Editing a nanobody against Amblyomma putative selenoprotein w 2a

The target is putative selenoprotein w 2a from Amblyomma, or possibly one domain of it: MRLRPRFEDLKRRILAKVPHATVTGATGRTRSFEVEINGVAVYSKLKNDRFPNFEEVVTRVLEASEGKPVQPVTGTQ

The starting binder is a 123-residue nanobody: QVKLEESGGGSVQAGGSLRLSCAASGHISSDYAIGWFRQVPGKEREGVARIRWDDDSTWYADSVRDRFTISQDNAKNTVYLQMNSLKLEDTAIYYCTLYRAGAVTILLDEAVWGQGTQVTVSS

Co-folded model of the target and the binder:
């Protein structure tokens, strides 16, 4: 499974809404798609066997950037 | 919870060297990295270098490759950034932070970044 195109897509969507976010993890070594916001785990592809809903991830990042508590991502795609 | 403290910043003339330290006060899990980031006022933070705790693999931004070296000392629970051949554009506040290397990590919180350590390069 190639994860880099999905990572770059998600990063692009996040930066479009939250341009000052730092998005990292593009090493090409992971075979999972685990998502953390400010160190808080919000999604696990290992547990769900599906990619997260990217729009929901962007929403959670935007909410966190506004000072709201970090919320989990429950939707898949 | 692991706490990180940056030190080693200061003023230096262009062409000089500095060594930054990032001391951790707790256990670091194997799938984590310590990364150095820097910020120039008015610009976003950018990644400089990182090292994975489990296998010592490194990454460097192109702008610092061959001038900066990241390393770790497991006995002291500390990561170092050796900065050689410093340039004016290396002037910034340098931060270290811990993040899961195998994850998509989004860093937004001011508390994640701490106070940082100032590096000033002058001609």
């Amino acid at each position: 499974m190639r994860l880099r195109p999905r990572f770059e897509d998600l990063k692009r969507r996040i930066l479009a809404k939250v341009p000052h976010a730092t998005v990292t993890g593009a090493t090409g070594r992971t075979r999972s798609f685990e998502v953390e916001i400010n160190g808080v785990a919000v999604y696990s592809k290992l547990k769900n066997d599906r990619f997260p809903n990217f729009e929901e991830v962007v929403t959670r990042v935007l909410e966190a950037s506004e000072g709201k508590p970090v919320q989990p991502v429950t939707g898949t795609q | 919870q692991v706490k990180l403290e940056e030190s080693g910043g200061g003023s230096v003339q262009a062409g000089g060297s500095l060594r930054l330290s990032c001391a951790a006060s707790g256990h670091i899990s194997s799938d984590y990295a310590i990364g150095w980031f820097r910020q120039v006022p008015g610009k976003e933070r950018e990644g400089v270098a990182r090292i994975r705790w489990d296998d010592d693999s490194t990454w460097y931004a192109d702008s610092v490759r061959d001038r900066f070296t990241i390393s770790q000392d497991n006995a002291k629970n500390t990561v170092y950034l050796q900065m050689n051949s410093l340039k004016l554009e290396d002037t910034a506040i340098y931060y270290c932070t811990l993040y899961r290397a195998g994850a998509v990590t989004i860093l937004l919180d001011e508390a994640v970044w701490g106070q940082g350590t100032q590096v000033t390069v002058s001609s």

The site centres on two target strands, T22 to A26 and E34 to I37, with their adjoining loops and nonpolar helix residues such as F7, I14 and V61. The binder's CDR3 loop makes backbone hydrogen bonds with both strands, while its V104, I106 and L108 side chains rest on largely nonpolar surface.

All structures and outcomes here are computed, and none is measured. Numbering is sequential along each chain and follows no antibody scheme. Each variant is built on the best design so far, the parent sequence, and compared with it. Residues belong to the binder unless marked as the target's.

What does R50Y+D109L do in CDR2 and CDR3?

Result: Predicted affinity is lower. R50 has no steady target contact in the parent sequence, while the backbone of D109 hydrogen-bonds to target N38. Leucine could keep such a bond, but the variant has no reliable pose, so the cause is unclear.

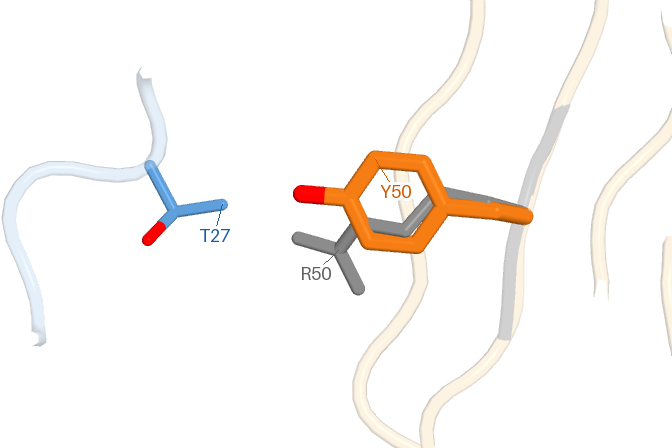
R50Y near target T27, overlaid on the parent pose, with the old side chain gray, the new one orange and target residues blue. The close-ups each come from a single predicted structure, whose polar contacts are dashed; the text follows the consensus of the predictions, so the two can differ.

How does L108N fare in CDR3?

Result: The modelled interaction gets weaker. L108 lies against target A21, V61, A64 and S65. Asparagine is similar in size but polar, and probably suits this mostly nonpolar patch less well, though its placement is uncertain.

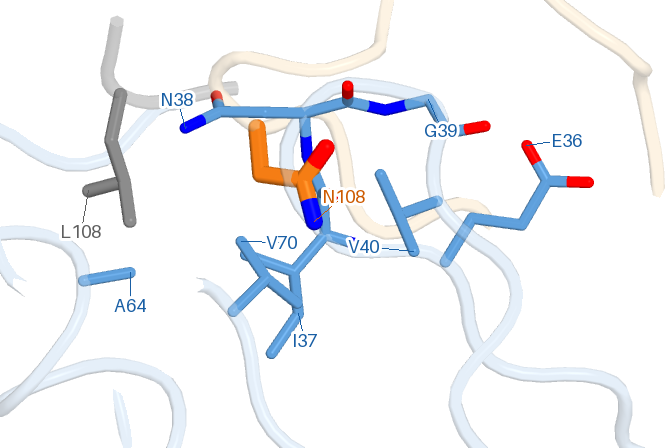
L108N overlaid on the parent pose, with target I37, N38 and A64.

What about Y99R+D109T, both in CDR3?

Result: This variant comes out behind in the prediction, without a dependable pose. The ring of Y99 rests on target T24, and a flexible, charged arginine may replace it poorly. D109 also changes beside target N38, so either edit could be responsible.

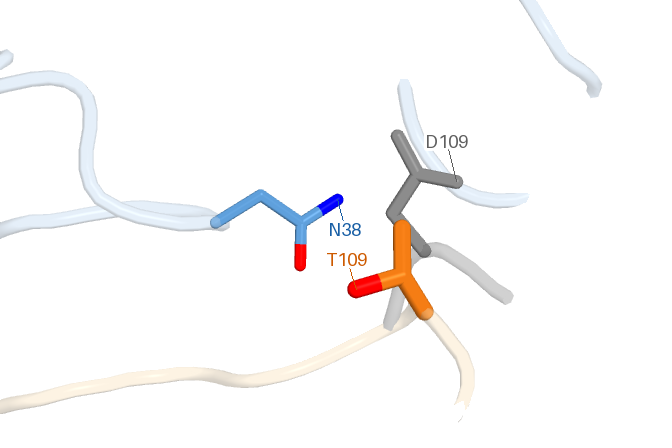
D109T beside target N38.

What happens with R52I+D109Y?

Result: Predicted affinity drops. R52, in CDR2, sits near target R29, and isoleucine would remove that pairing of positive charges. Any benefit may be outweighed by a bulky tyrosine near target N38, but the pose is uncertain and the two effects cannot be separated.

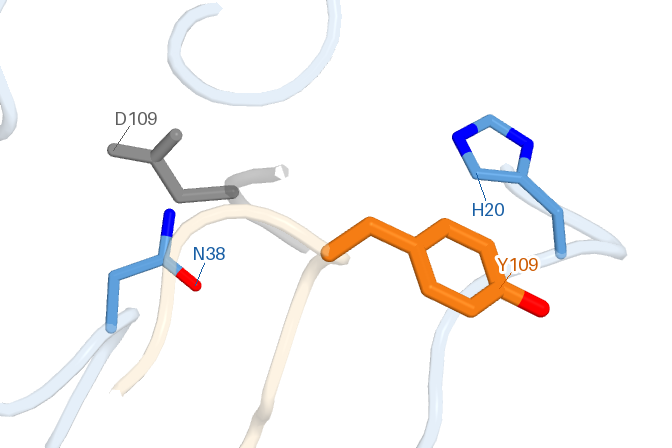
D109Y with target H20 and N38.

How does the CDR3 pair R100Y+L108Q compare?

Result: It weakens the modelled interaction and leaves the pose in doubt. Tyrosine cannot reproduce the salt bridge from R100 to target E36, and glutamine brings a polar amide to the patch around target V61. Both are plausible costs.

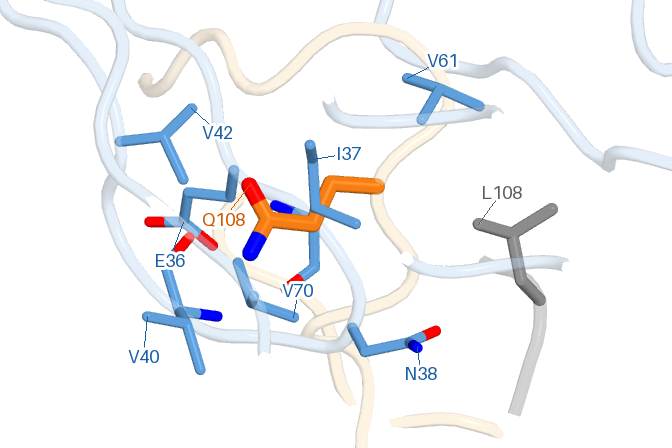
L108Q laid onto the parent pose, with target I37, N38 and V61.

What follows from T105G+L108P, also in CDR3?

Result: The prediction puts it behind, with no clear binding arrangement. In the parent sequence, the backbones of T105 and L108 bond to target T24 and N38, respectively. Glycine loosens a backbone and proline removes its amide hydrogen, so either may disturb this pairing.

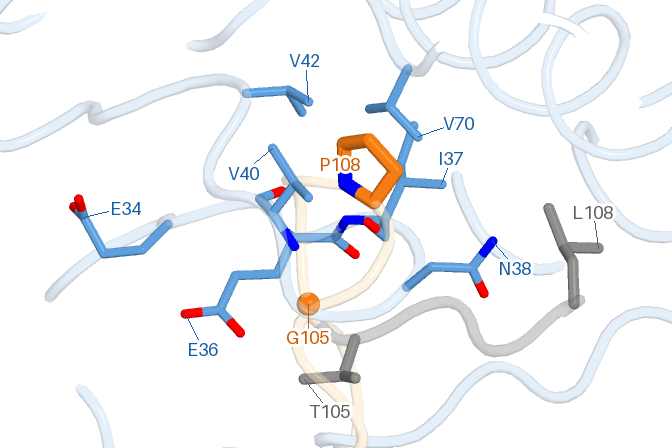
T105G+L108P overlaid on the parent pose, with target E34, E36, I37 and N38.

What does R52N+T105S do?

Result: Predicted affinity is higher, and this becomes the parent sequence. N52 has no steady target contact, but it removes the positive charge next to target R29. S105 keeps the backbone bond to target T24, while L108 shifts its packing from target V61 to N38. Relief of repulsion is a reasonable explanation, although neither edit is tested alone.

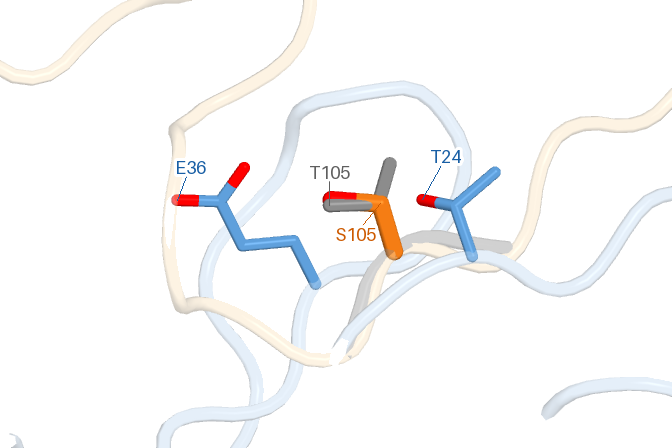
T105S with target T24 and E36.

How does R50W+V104K fare across CDR2 and CDR3?

Result: The modelled interaction gets much weaker, and no trustworthy pose emerges. R50 only grazes target T27, whereas V104 nestles against target F7, F33 and V35. Burying a charged lysine there is probably costly, though the large tryptophan may contribute.

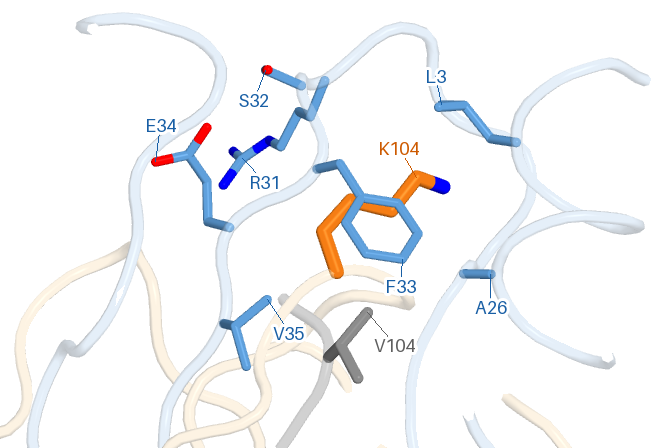
V104K laid onto the parent pose, with target F33, E34 and V35.

What is the effect of Y99D+S105A?

Result: Predicted affinity falls, and the pose is unresolved. Aspartate replaces the ring resting on target T24 with a short, charged group, which may cover it poorly. Alanine could preserve the backbone bond from position 105 to the same residue, but gives up serine's hydroxyl.

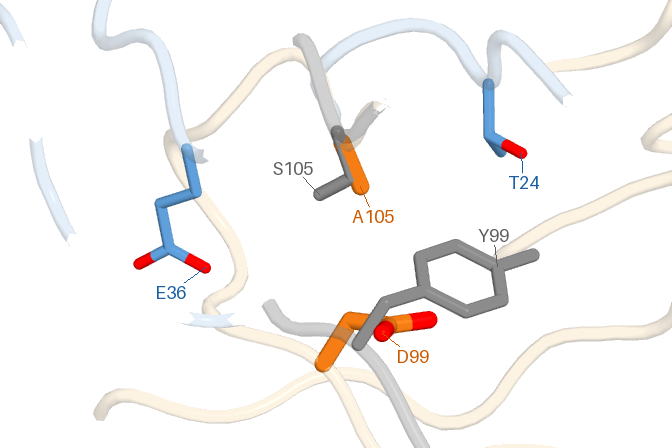
Y99D+S105A with target T24 and E36.

What about Y99L+L107P in CDR3?

Result: It comes out far behind in the prediction and cannot be placed reliably. L107 pairs its backbone with that of target T22, an arrangement proline would probably disrupt. The side chain facing target T24 also changes, so this variant alone cannot assign the loss.

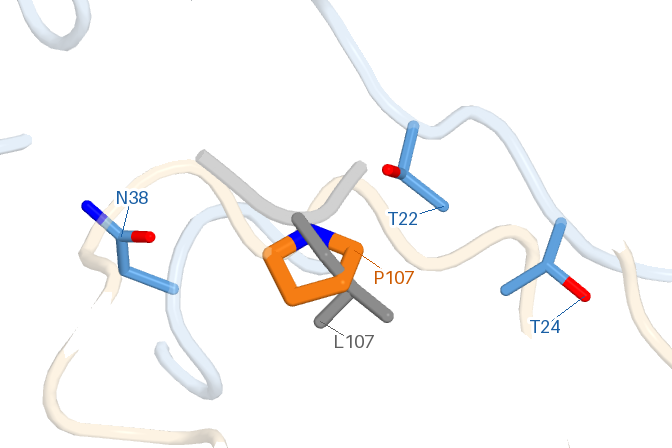
L107P with target T22, T24 and N38.

How does R100K+I106Y, in the same loop, compare?

Result: Predicted affinity is much lower. Lysine retains the positive charge that R100 offers target E36. The more drastic change is at I106, which fits among target I14, I37 and V61. Tyrosine may be too large and polar for that space, though there is no firm pose to confirm it.

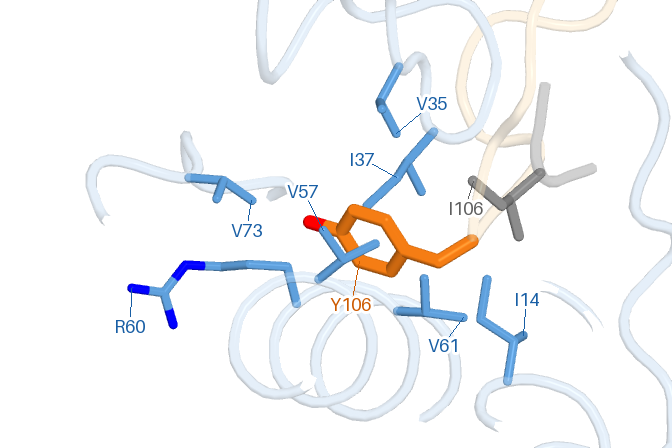
I106Y overlaid on the parent pose, with target I14, I37 and V61.

What does L108K do on its own?

Result: The modelled interaction weakens sharply. In this parent sequence, L108 touches target A21, N38, A64 and S65. Lysine's position is uncertain, but together with L108N this suggests that the patch needs a nonpolar side chain.

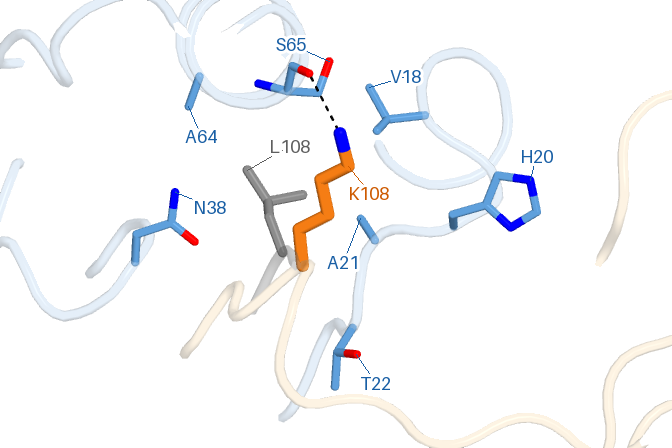
L108K with target A21, N38, A64 and S65.

What happens with the neighbouring edits I106Y+L107Y?

Result: The variant falls far behind in the prediction, with no settled pose. One ring replaces the isoleucine against target I14, I37 and V61, and another enters where the backbone pairs with target T22. Crowding is plausible at either position.

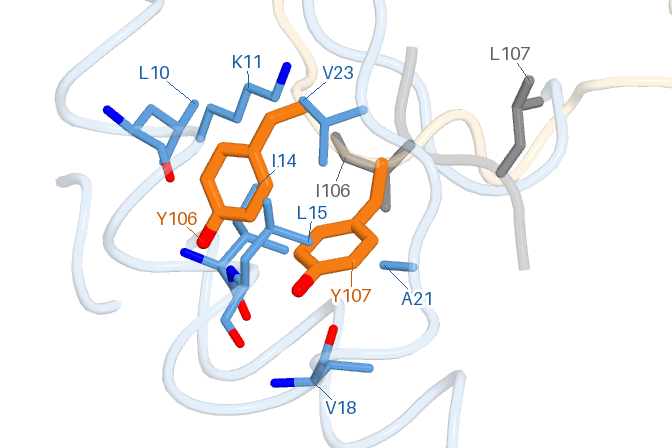
I106Y+L107Y laid onto the parent pose, with target L10, I14, A21 and V23.

And with I106Y+L107S?

Result: Predicted affinity is again much lower, and the pose remains doubtful. A small residue beside target T22 does not rescue the design. All three variants containing I106Y lose heavily, which points to a poor fit for tyrosine near target I37, although that edit always has a partner.

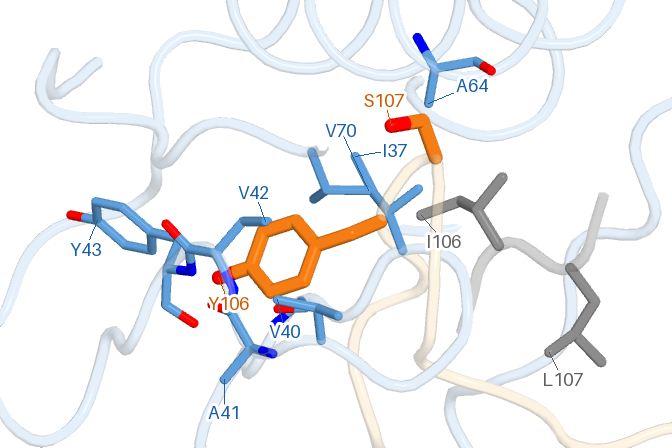
I106Y+L107S overlaid on the parent pose, with target V35, I37 and A64.

How does V104H fare alone?

Result: The modelled interaction becomes far weaker. V104 fits against target F7, F33 and V35 while its backbone bonds to target E34 and E36. Histidine finds no convincing placement. Like lysine, it is larger and more polar than valine, which suggests a snug, nonpolar pocket.

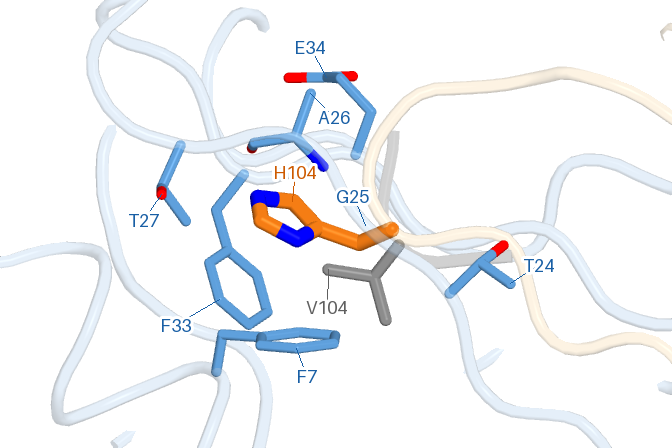
V104H with target F7, F33 and E34.

What does A101V+S105A do in CDR3?

Result: It comes out behind in the prediction. Neither alanine nor valine at 101 makes a steady target contact, and A105 keeps the backbone bond to target T24. The contacts do not explain the loss.

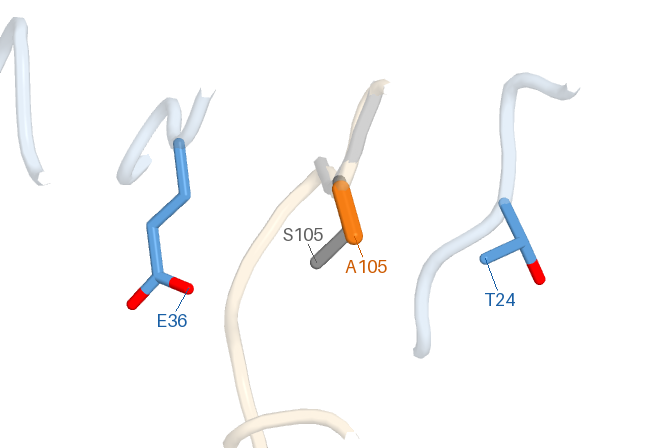
S105A with target T24 and E36.

What about Y99L by itself?

Result: The modelled interaction gets stronger, and Y99L joins the parent sequence. Leucine still rests on target T24, and R50 gains a hydrogen bond to that residue, perhaps because the smaller side chain leaves room. L108 shifts back from target N38 to V61, the D109 backbone bond to target N38 shows up again, and V104 loses contact with target V35. Since Y99L helps alone, L107P is the likely source of their earlier joint loss.

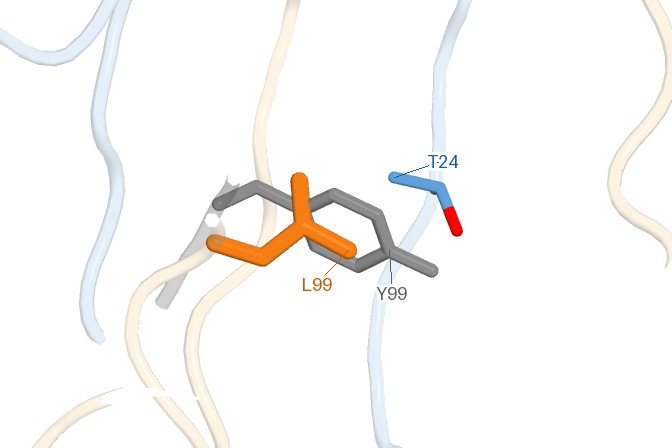
Y99L beside target T24.

How does A103G+L108I compare in CDR3?

Result: Predicted affinity is much higher, and both edits carry forward. A103 leans on target E34 and E36, whereas G103 makes a backbone bond with target A26, possibly helped by glycine's flexibility. I108 keeps the contacts with target V61 and S65 and the backbone bond to target N38, while trading target A21 and A64 for H20.

Elsewhere, Y32 gains packing and a hydrogen bond with target E36, N52 bonds to the backbone of target T27, and R50 loses its bond to target T24. The loops seem to settle differently, and neither edit can take sole credit.

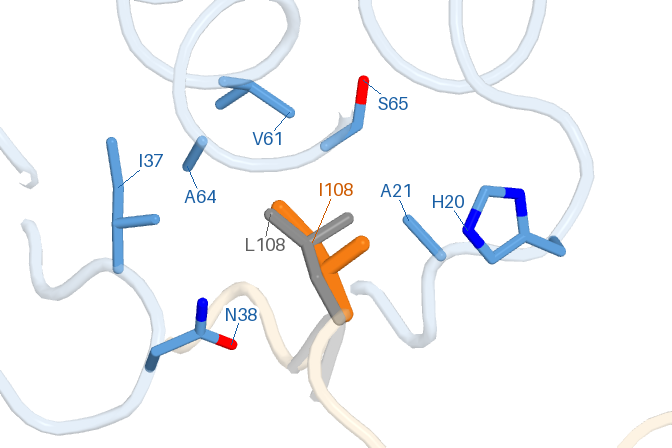
L108I with target H20, N38, V61 and S65.

What does Y32R+L107H do in CDR1 and CDR3?

Result: It comes out ahead in the prediction, and both edits are kept. R32 replaces tyrosine's hydrogen bond and packing at target E36 with a salt bridge. H107 preserves the backbone bond to target T22, and R50 now lies against target T24. The new charge pair is a plausible source of the gain, but histidine may contribute too.

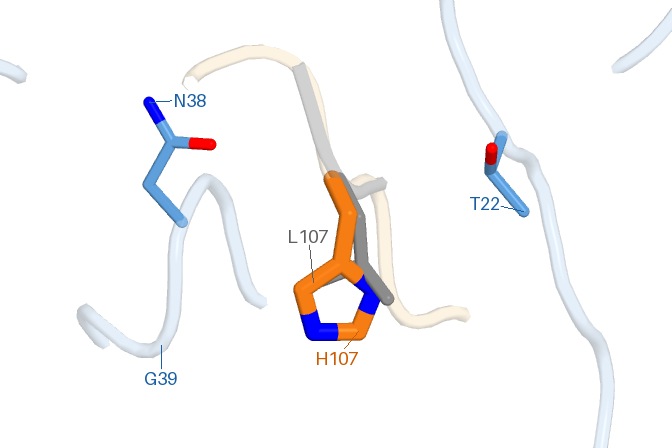
L107H with target T22, N38 and G39.

The best design overall carries Y32R+R52N+Y99L+A103G+T105S+L107H+L108I, has a confidently modelled interface and comes out far ahead of the start in the prediction: QVKLEESGGGSVQAGGSLRLSCAASGHISSDRAIGWFRQVPGKEREGVARINWDDDSTWYADSVRDRFTISQDNAKNTVYLQMNSLKLEDTAIYYCTLLRAGGVSIHIDEAVWGQGTQVTVSS

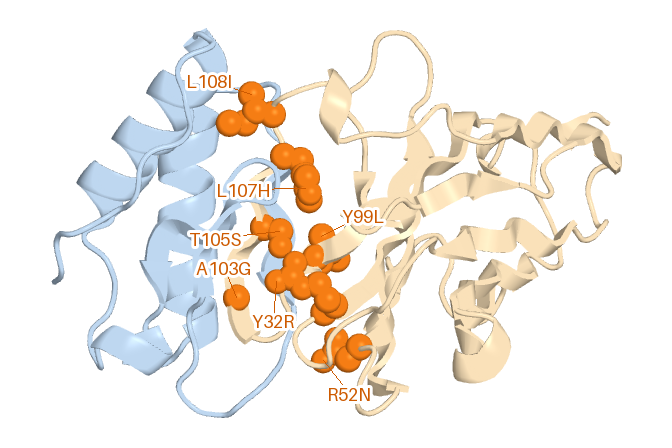
The whole final complex, with the target pale blue, the binder pale orange and side chains that differ from the start as orange spheres.

For this target, the predictions favor a CDR3 whose backbone pairs along both target strands, with compact nonpolar side chains at alternating positions. In the final design, V104 meets target F7, L10 and F33, I106 meets target I14, V23, I37 and V61, and I108 meets target H20, V61 and S65. Between them, S105 and H107 contribute backbone bonds, and G102 and G103 extend that network around target A26.

Around this core, the predictions favor leucine at 99 against target T24, with framework F37 and W113 covering target T22. They also lean toward positive charge facing target E34 and E36, supplied by R100 and R32 respectively, and a neutral, polar residue at 52 in place of the arginine near target R29. These charge preferences rest on paired edits.

The clearest things to avoid, according to the predictions, are larger, polar side chains at 104 and polar or charged ones at 108. Paired edits also argue against tyrosine at 106, proline at 107 or 108, charge at 99, alanine at 105 and replacing D109.